Reshaping a nanobody against a HigA family antidote protein

The target was a HigA family addiction module antidote protein from an unclassified member of the Xanthomonadales. Its site was a largely helical surface, rich in hydrophobic side chains, with a glutamate and stretches of backbone available for polar contacts. All structures and binding effects described here came from computation rather than measurement.

The target sequence was: MATINKQRPPVHPGDILAEEFLLPMHMSQYRLAKECQMSPRHVNELVKRLRAVTAPTALALGKFFGVDPQWWMNLQSHYELELARRSTVVAKKVARVKPFANAA

The starting nanobody was: QVQLQESGGGLVQSGGSLRLSCAASRNDFSVALMGWYRQAPGNQRELVASITPNGLTGYVDSVKGRFTISRDIAENTVYLQMNSLNPEDTAVYYCKGSFVDSYGYHVYWGKGTQVTVSS

Numbering ran sequentially along each chain, not by an antibody scheme. At the start, the nanobody's CDR2 lay across target P24 to H26 and F65 to V67, with framework L47 also against P24. In CDR3, V100 and Y105 covered target I16, W71, N74 and L75. Target E20 formed a salt bridge with binder K96, accepted a hydrogen bond from Y105 and touched L33 of CDR1.

The first step, T52V+G58S in CDR2, ranked lower than the start. T52 had rested on target M25, whereas valine only grazed it. S58 touched M25 and hydrogen bonded to the target backbone at P24, but binder S50, L56 and Y59 lost contacts with target P24, F65 and H26, respectively. Those losses may have outweighed the gain.

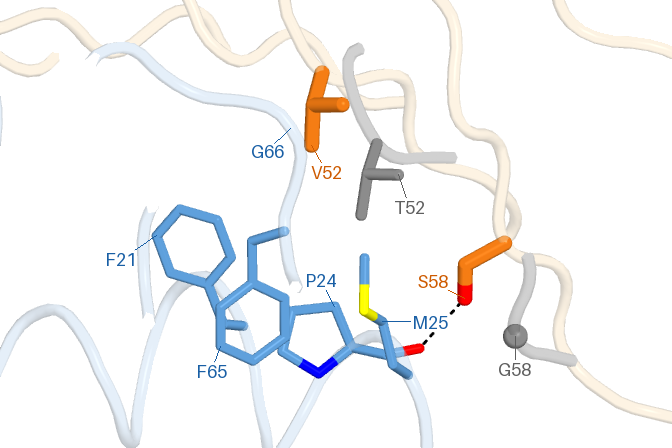
T52V+G58S is shown near target P24, M25 and F65, with old side chains gray, new ones orange and target residues blue. The close-ups each come from a single predicted structure, whose polar contacts are dashed; only those that persist from model to model count as bonds in the text.

Next, S50E+G58T+Y59K+S98T came out behind in the prediction. Binder S50 had lain against target P24, and the backbone of Y59 had bonded to target H26. The variant could not be placed reliably, so a penalty for bringing charge to that patch remained a guess.

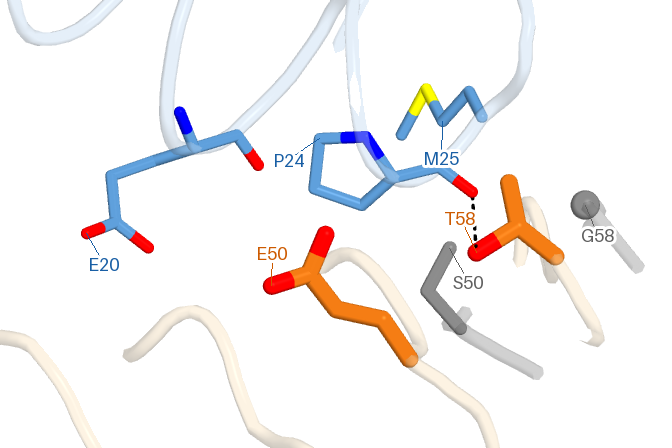
S50E and G58T are shown with target E20, P24 and M25.

T52D+L56N+Y59W+S102Y ranked far lower than the start. Binder T52 and L56 had covered target M25, with L56 also reaching F65. Aspartate and asparagine plausibly suited that greasy surface poorly, though no dependable structure emerged to show it.

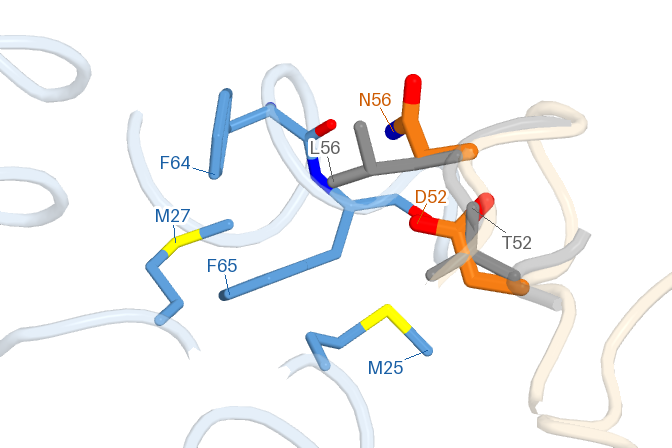
L56N and T52D are laid onto the earlier pose beside target M25, M27, F64 and F65.

With L56G+V100A, predicted binding was about unchanged, and the start remained the running best. Glycine gave up most of the leucine's contact with target M25 and F65, while alanine kept target W71 and L75 but left N74. Binder N54 picked up F65, and Y105 gained W71 while losing its hydrogen bond to target E20. Gains and losses apparently balanced.

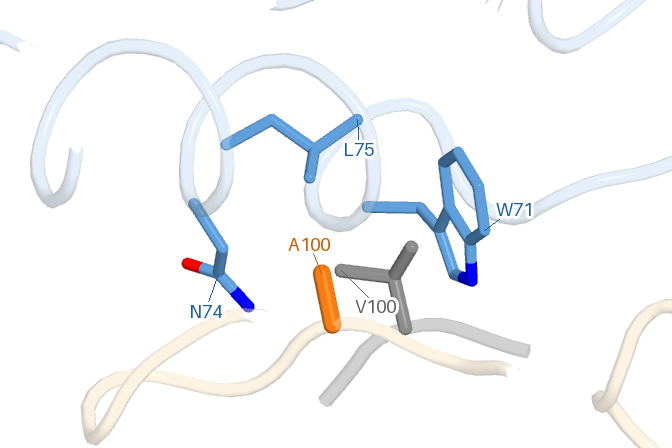
V100A is shown against target W71, N74 and L75.

G58K+K96G was predicted to impair binding severely. It removed the CDR3 lysine that had paired with target E20 and put a long, charged side chain near target P24 and M25. Either could have hurt, and the binder's position was too uncertain to tell.

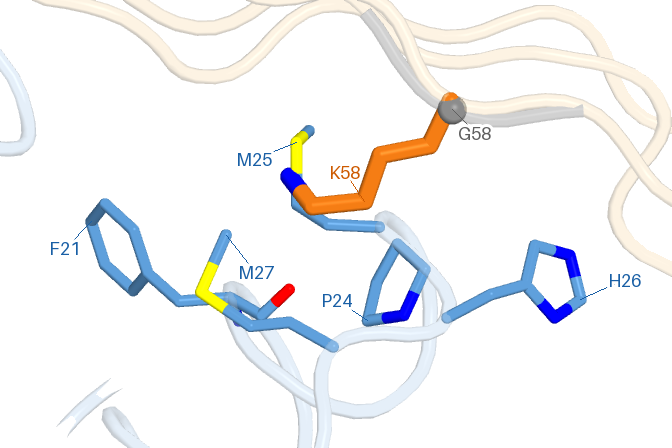
G58K is laid onto the earlier pose near target P24, M25 and H26.

The pair I51F+Y105L ranked lower. Binder I51 had made no lasting contact, but Y105 had lain against target I16 and L75 while bonding to E20. Leucine could not offer that hydrogen bond, a possible cost, although the new complex was not reliably modelled.

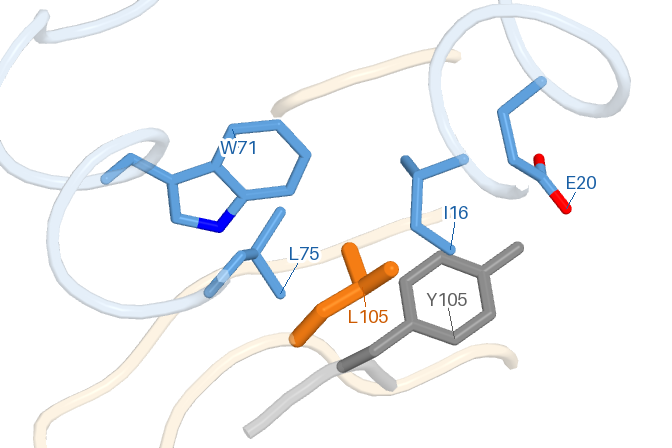
Y105L is shown among target I16, E20, W71 and L75.

A32F+N54S+G58S+V100A came out ahead in the prediction and became the running best. The binder shifted, and where N54 had simply touched target G66, S54 added hydrogen bonds to its backbone, as did binder T52. A100 retained target W71 and L75, and binder F99 gained W71. F32 had no stable contact, S58 only brushed target M25, and some packing on target E20, P24 and M25 disappeared. The new hydrogen bonds may have helped, but no substitution was isolated.

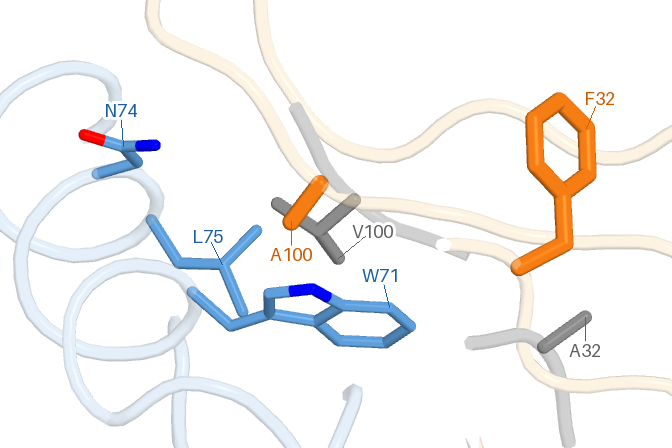
V100A and A32F are shown with target W71, N74 and L75.

Against this new running best, A100G+D101N ranked far lower. Binder A100 had sat against target W71 and L75, while D101 had skimmed target N74. Glycine removed the remaining methyl group and may have loosened CDR3, but there was no trustworthy pose to confirm this.

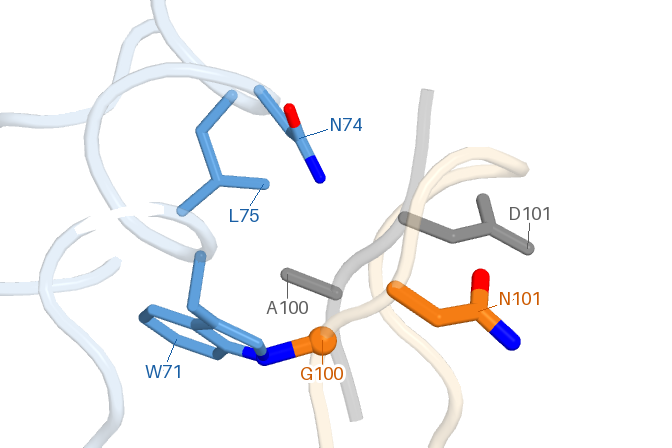
A100G+D101N is shown beside target W71, N74 and L75.

S54H+Y105I fell far behind in the prediction. It replaced the serine bonded to target G66 and the tyrosine spanning target I16, E20, W71 and L75. The variant's placement was unresolved, but histidine may have crowded the backbone, and isoleucine lacked the ring's reach.

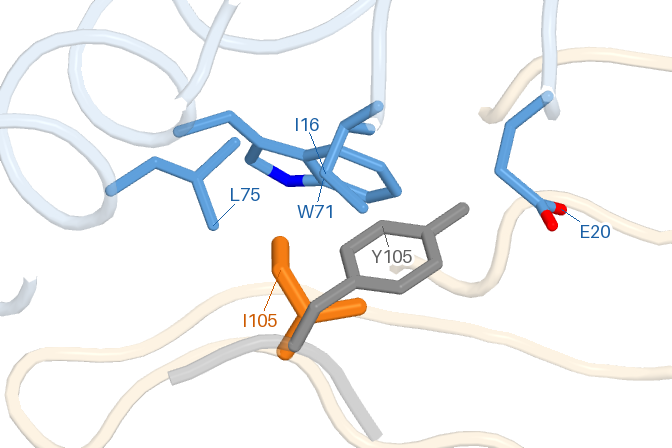
Y105I is laid onto the earlier pose with target I16, E20, W71 and L75.

P53A+H106V was predicted to improve binding greatly, and both substitutions were carried forward. Binder position 53 moved from target V67 to G66, while position 106 had no persistent contact before or after. As the pose shifted, F32 in CDR1 settled against target E20, F21 and V67. Binder L33 left target F21 and W71, and T52 lost its bond to G66. Removing the proline may have let the phenylalanine seat itself, though an indirect effect of H106V could not be excluded.

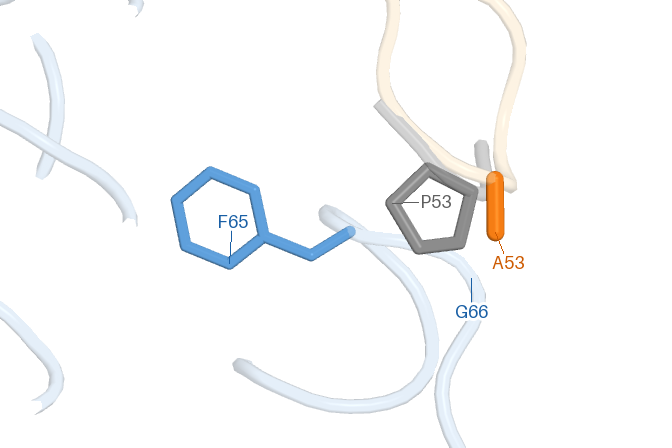
P53A is shown near target F65 and G66, with the old binder laid onto the new pose.

From there, A53G+S98P ranked lower. G53 gained a main-chain hydrogen bond with target F65, but proline erased the bond from binder S98 to target E20. Binder F32 also lost E20, L56 lost F65, and D101 lost a backbone bond to target W71. The proline may have disturbed CDR3.

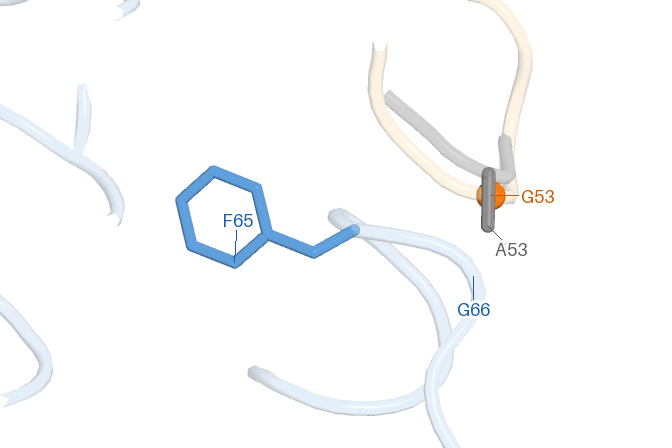
A53G is shown beside target F65 and G66.

S50L+S54E+A100Y+Y105N came out far behind in the prediction. The nanobody adopted a different pose, abandoning the serines' bonds to the target backbone at P24, F64 and F65. L50 now met target E20 and W71, E54 met target H78, and Y100 and N105 lay around target E19. The larger side chains at 50, 54 and 100 perhaps could not fit the earlier arrangement.

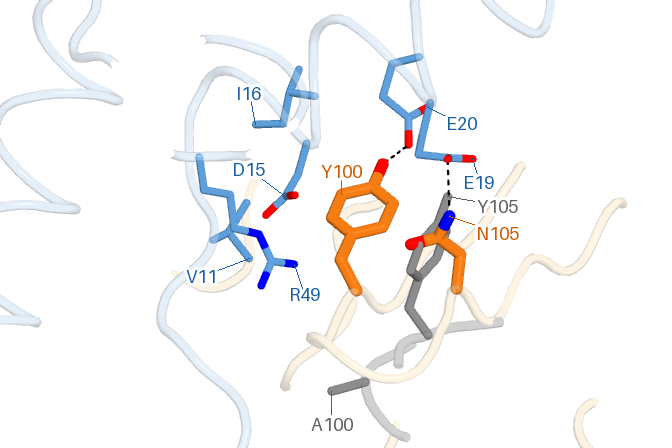
A100Y and Y105N are shown near target V11, D15, E19 and E20, with the old binder laid onto the new pose.

L56V+Y103L ranked far lower than the running best. The shorter valine scarcely reached target F64 and F65, and L103 exchanged the tyrosine's packing against target N74 and H78 for a backbone bond to H78. The binder shifted, giving T52 and A100 new contacts but pulling F32 off target E20, F21 and V67, probably a costly trade.

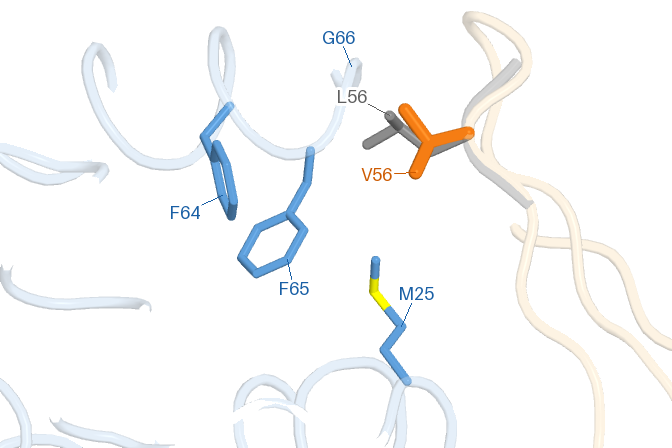
L56V is shown near target M25, F64 and F65, with the old binder laid onto the new pose.

For L56F+Y105D, the prediction was a severe impairment of binding. Phenylalanine added bulk beside target F64 and F65, and aspartate put a negative charge where tyrosine had bonded to target E20. Crowding and repulsion were both plausible, though no credible pose was found.

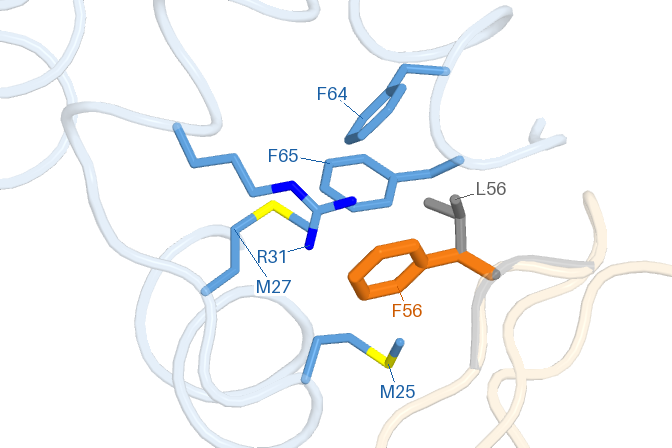
L56F is laid onto the earlier pose among target M25, M27, R31, F64 and F65.

Y59S+G104S ranked higher and became the running best. Binder position 59 still only grazed target H26, and position 104 kept its backbone bond to target W71. Binder L56 lost target F65, and S98 lost its bond to target E20. The contacts did not explain the gain.

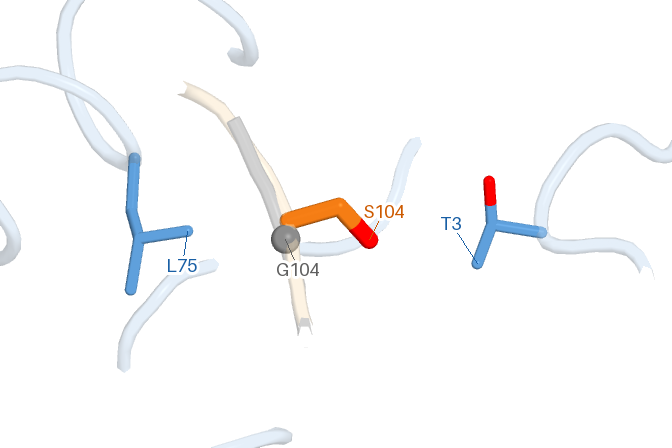
G104S is shown with target T3 and L75.

A53G+S59T ranked about level and was not kept. G53 traded the alanine's contact with target G66 for a main-chain bond to F65, which binder T52 now touched too. T59 lost a faint contact with target H26, seemingly to little effect.

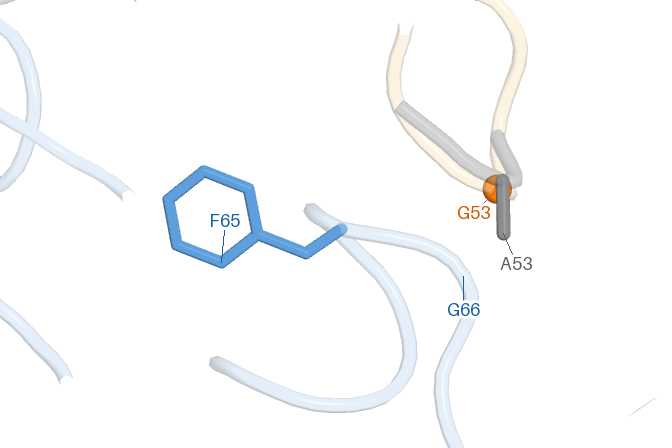
A53G is drawn with target F65 and G66.

F32L+S50L was predicted to impair binding. L32 kept target F21, V67 and W71 but not E20, and L50 replaced a hydrogen bond to the target's P24 backbone with packing against P24 and M25. Binder L47 lost P24, and S58 lost its bond to target H26. New hydrophobic contacts from binder L33 and L56 apparently did not compensate.

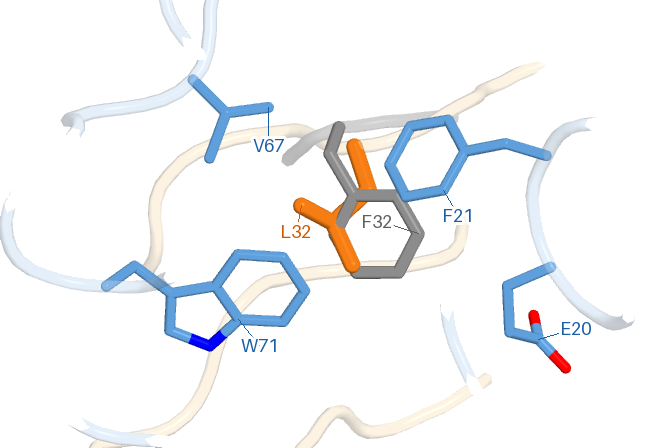
F32L is shown among target E20, F21, V67 and W71.

A53G+S102D left predicted binding much the same, so the running best stood. G53 again bonded to the target's F65 backbone, and D102 preserved the serine's backbone bond to target N74, an interaction needing no particular side chain. These neutral results with A53G suggested that S98P had caused the earlier decline.

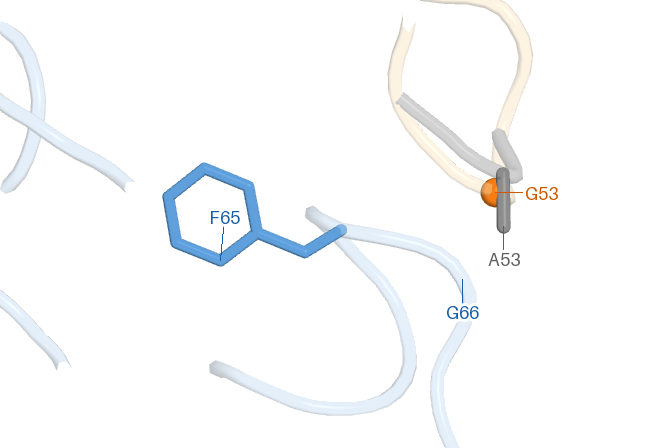
A53G appears next to target F65 and G66.

K96E+S104R ranked far lower. Binder K96 by now made only glancing contact with target E20, but a glutamate there might have repelled it. Arginine might also have crowded the spot where S104 bonded to target W71. Without a reliable pose, both ideas remained inferences.

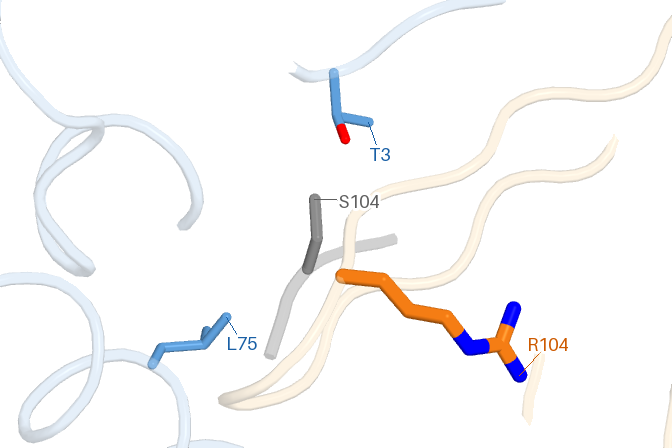
S104R is laid onto the earlier pose near target T3 and L75.

The overall best design carried A32F+P53A+N54S+G58S+Y59S+V100A+G104S+H106V. It ranked far higher than the start, with a confidently predicted interface.

Its sequence was: QVQLQESGGGLVQSGGSLRLSCAASRNDFSVFLMGWYRQAPGNQRELVASITASGLTSSVDSVKGRFTISRDIAENTVYLQMNSLNPEDTAVYYCKGSFADSYSYVVYWGKGTQVTVSS

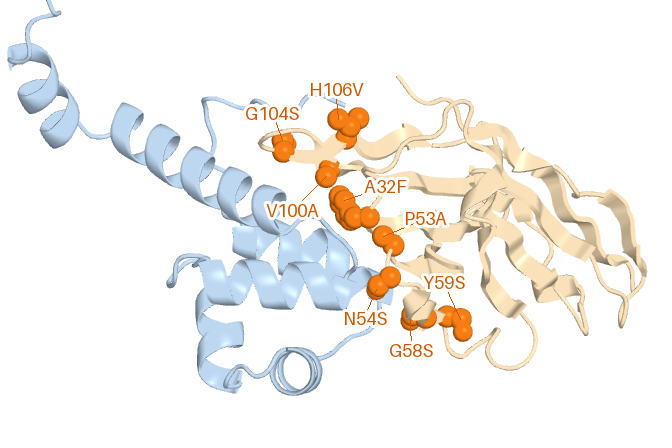
The final complex is shown with the target pale blue, the binder pale orange and side chains that differ from the start as orange spheres.

So what did this target want? The predictions favored an aromatic ring at binder position 32, against target E20, F21, V67 and W71, with leucines at 33, 47 and 56 covering target P24, M25 and F64. They favored small residues in CDR2: alanine at 53, and serines at 50, 54 and 58 to hydrogen bond with the target backbone. In CDR3, they favored alanine at 100 and the backbone of S104 against target W71, tyrosine at 103 against target N74 and H78, and tyrosine at 105 to cover target I16 and bond to E20.

Because substitutions came in groups, the warnings were less certain for any one position. The predictions disfavored designs that replaced binder Y105 or K96, enlarged S50 or S54, or put proline at 98 or glycine or tyrosine at 100. New charge was tolerated at 102, but elsewhere along the interface it appeared only in designs that ranked lower.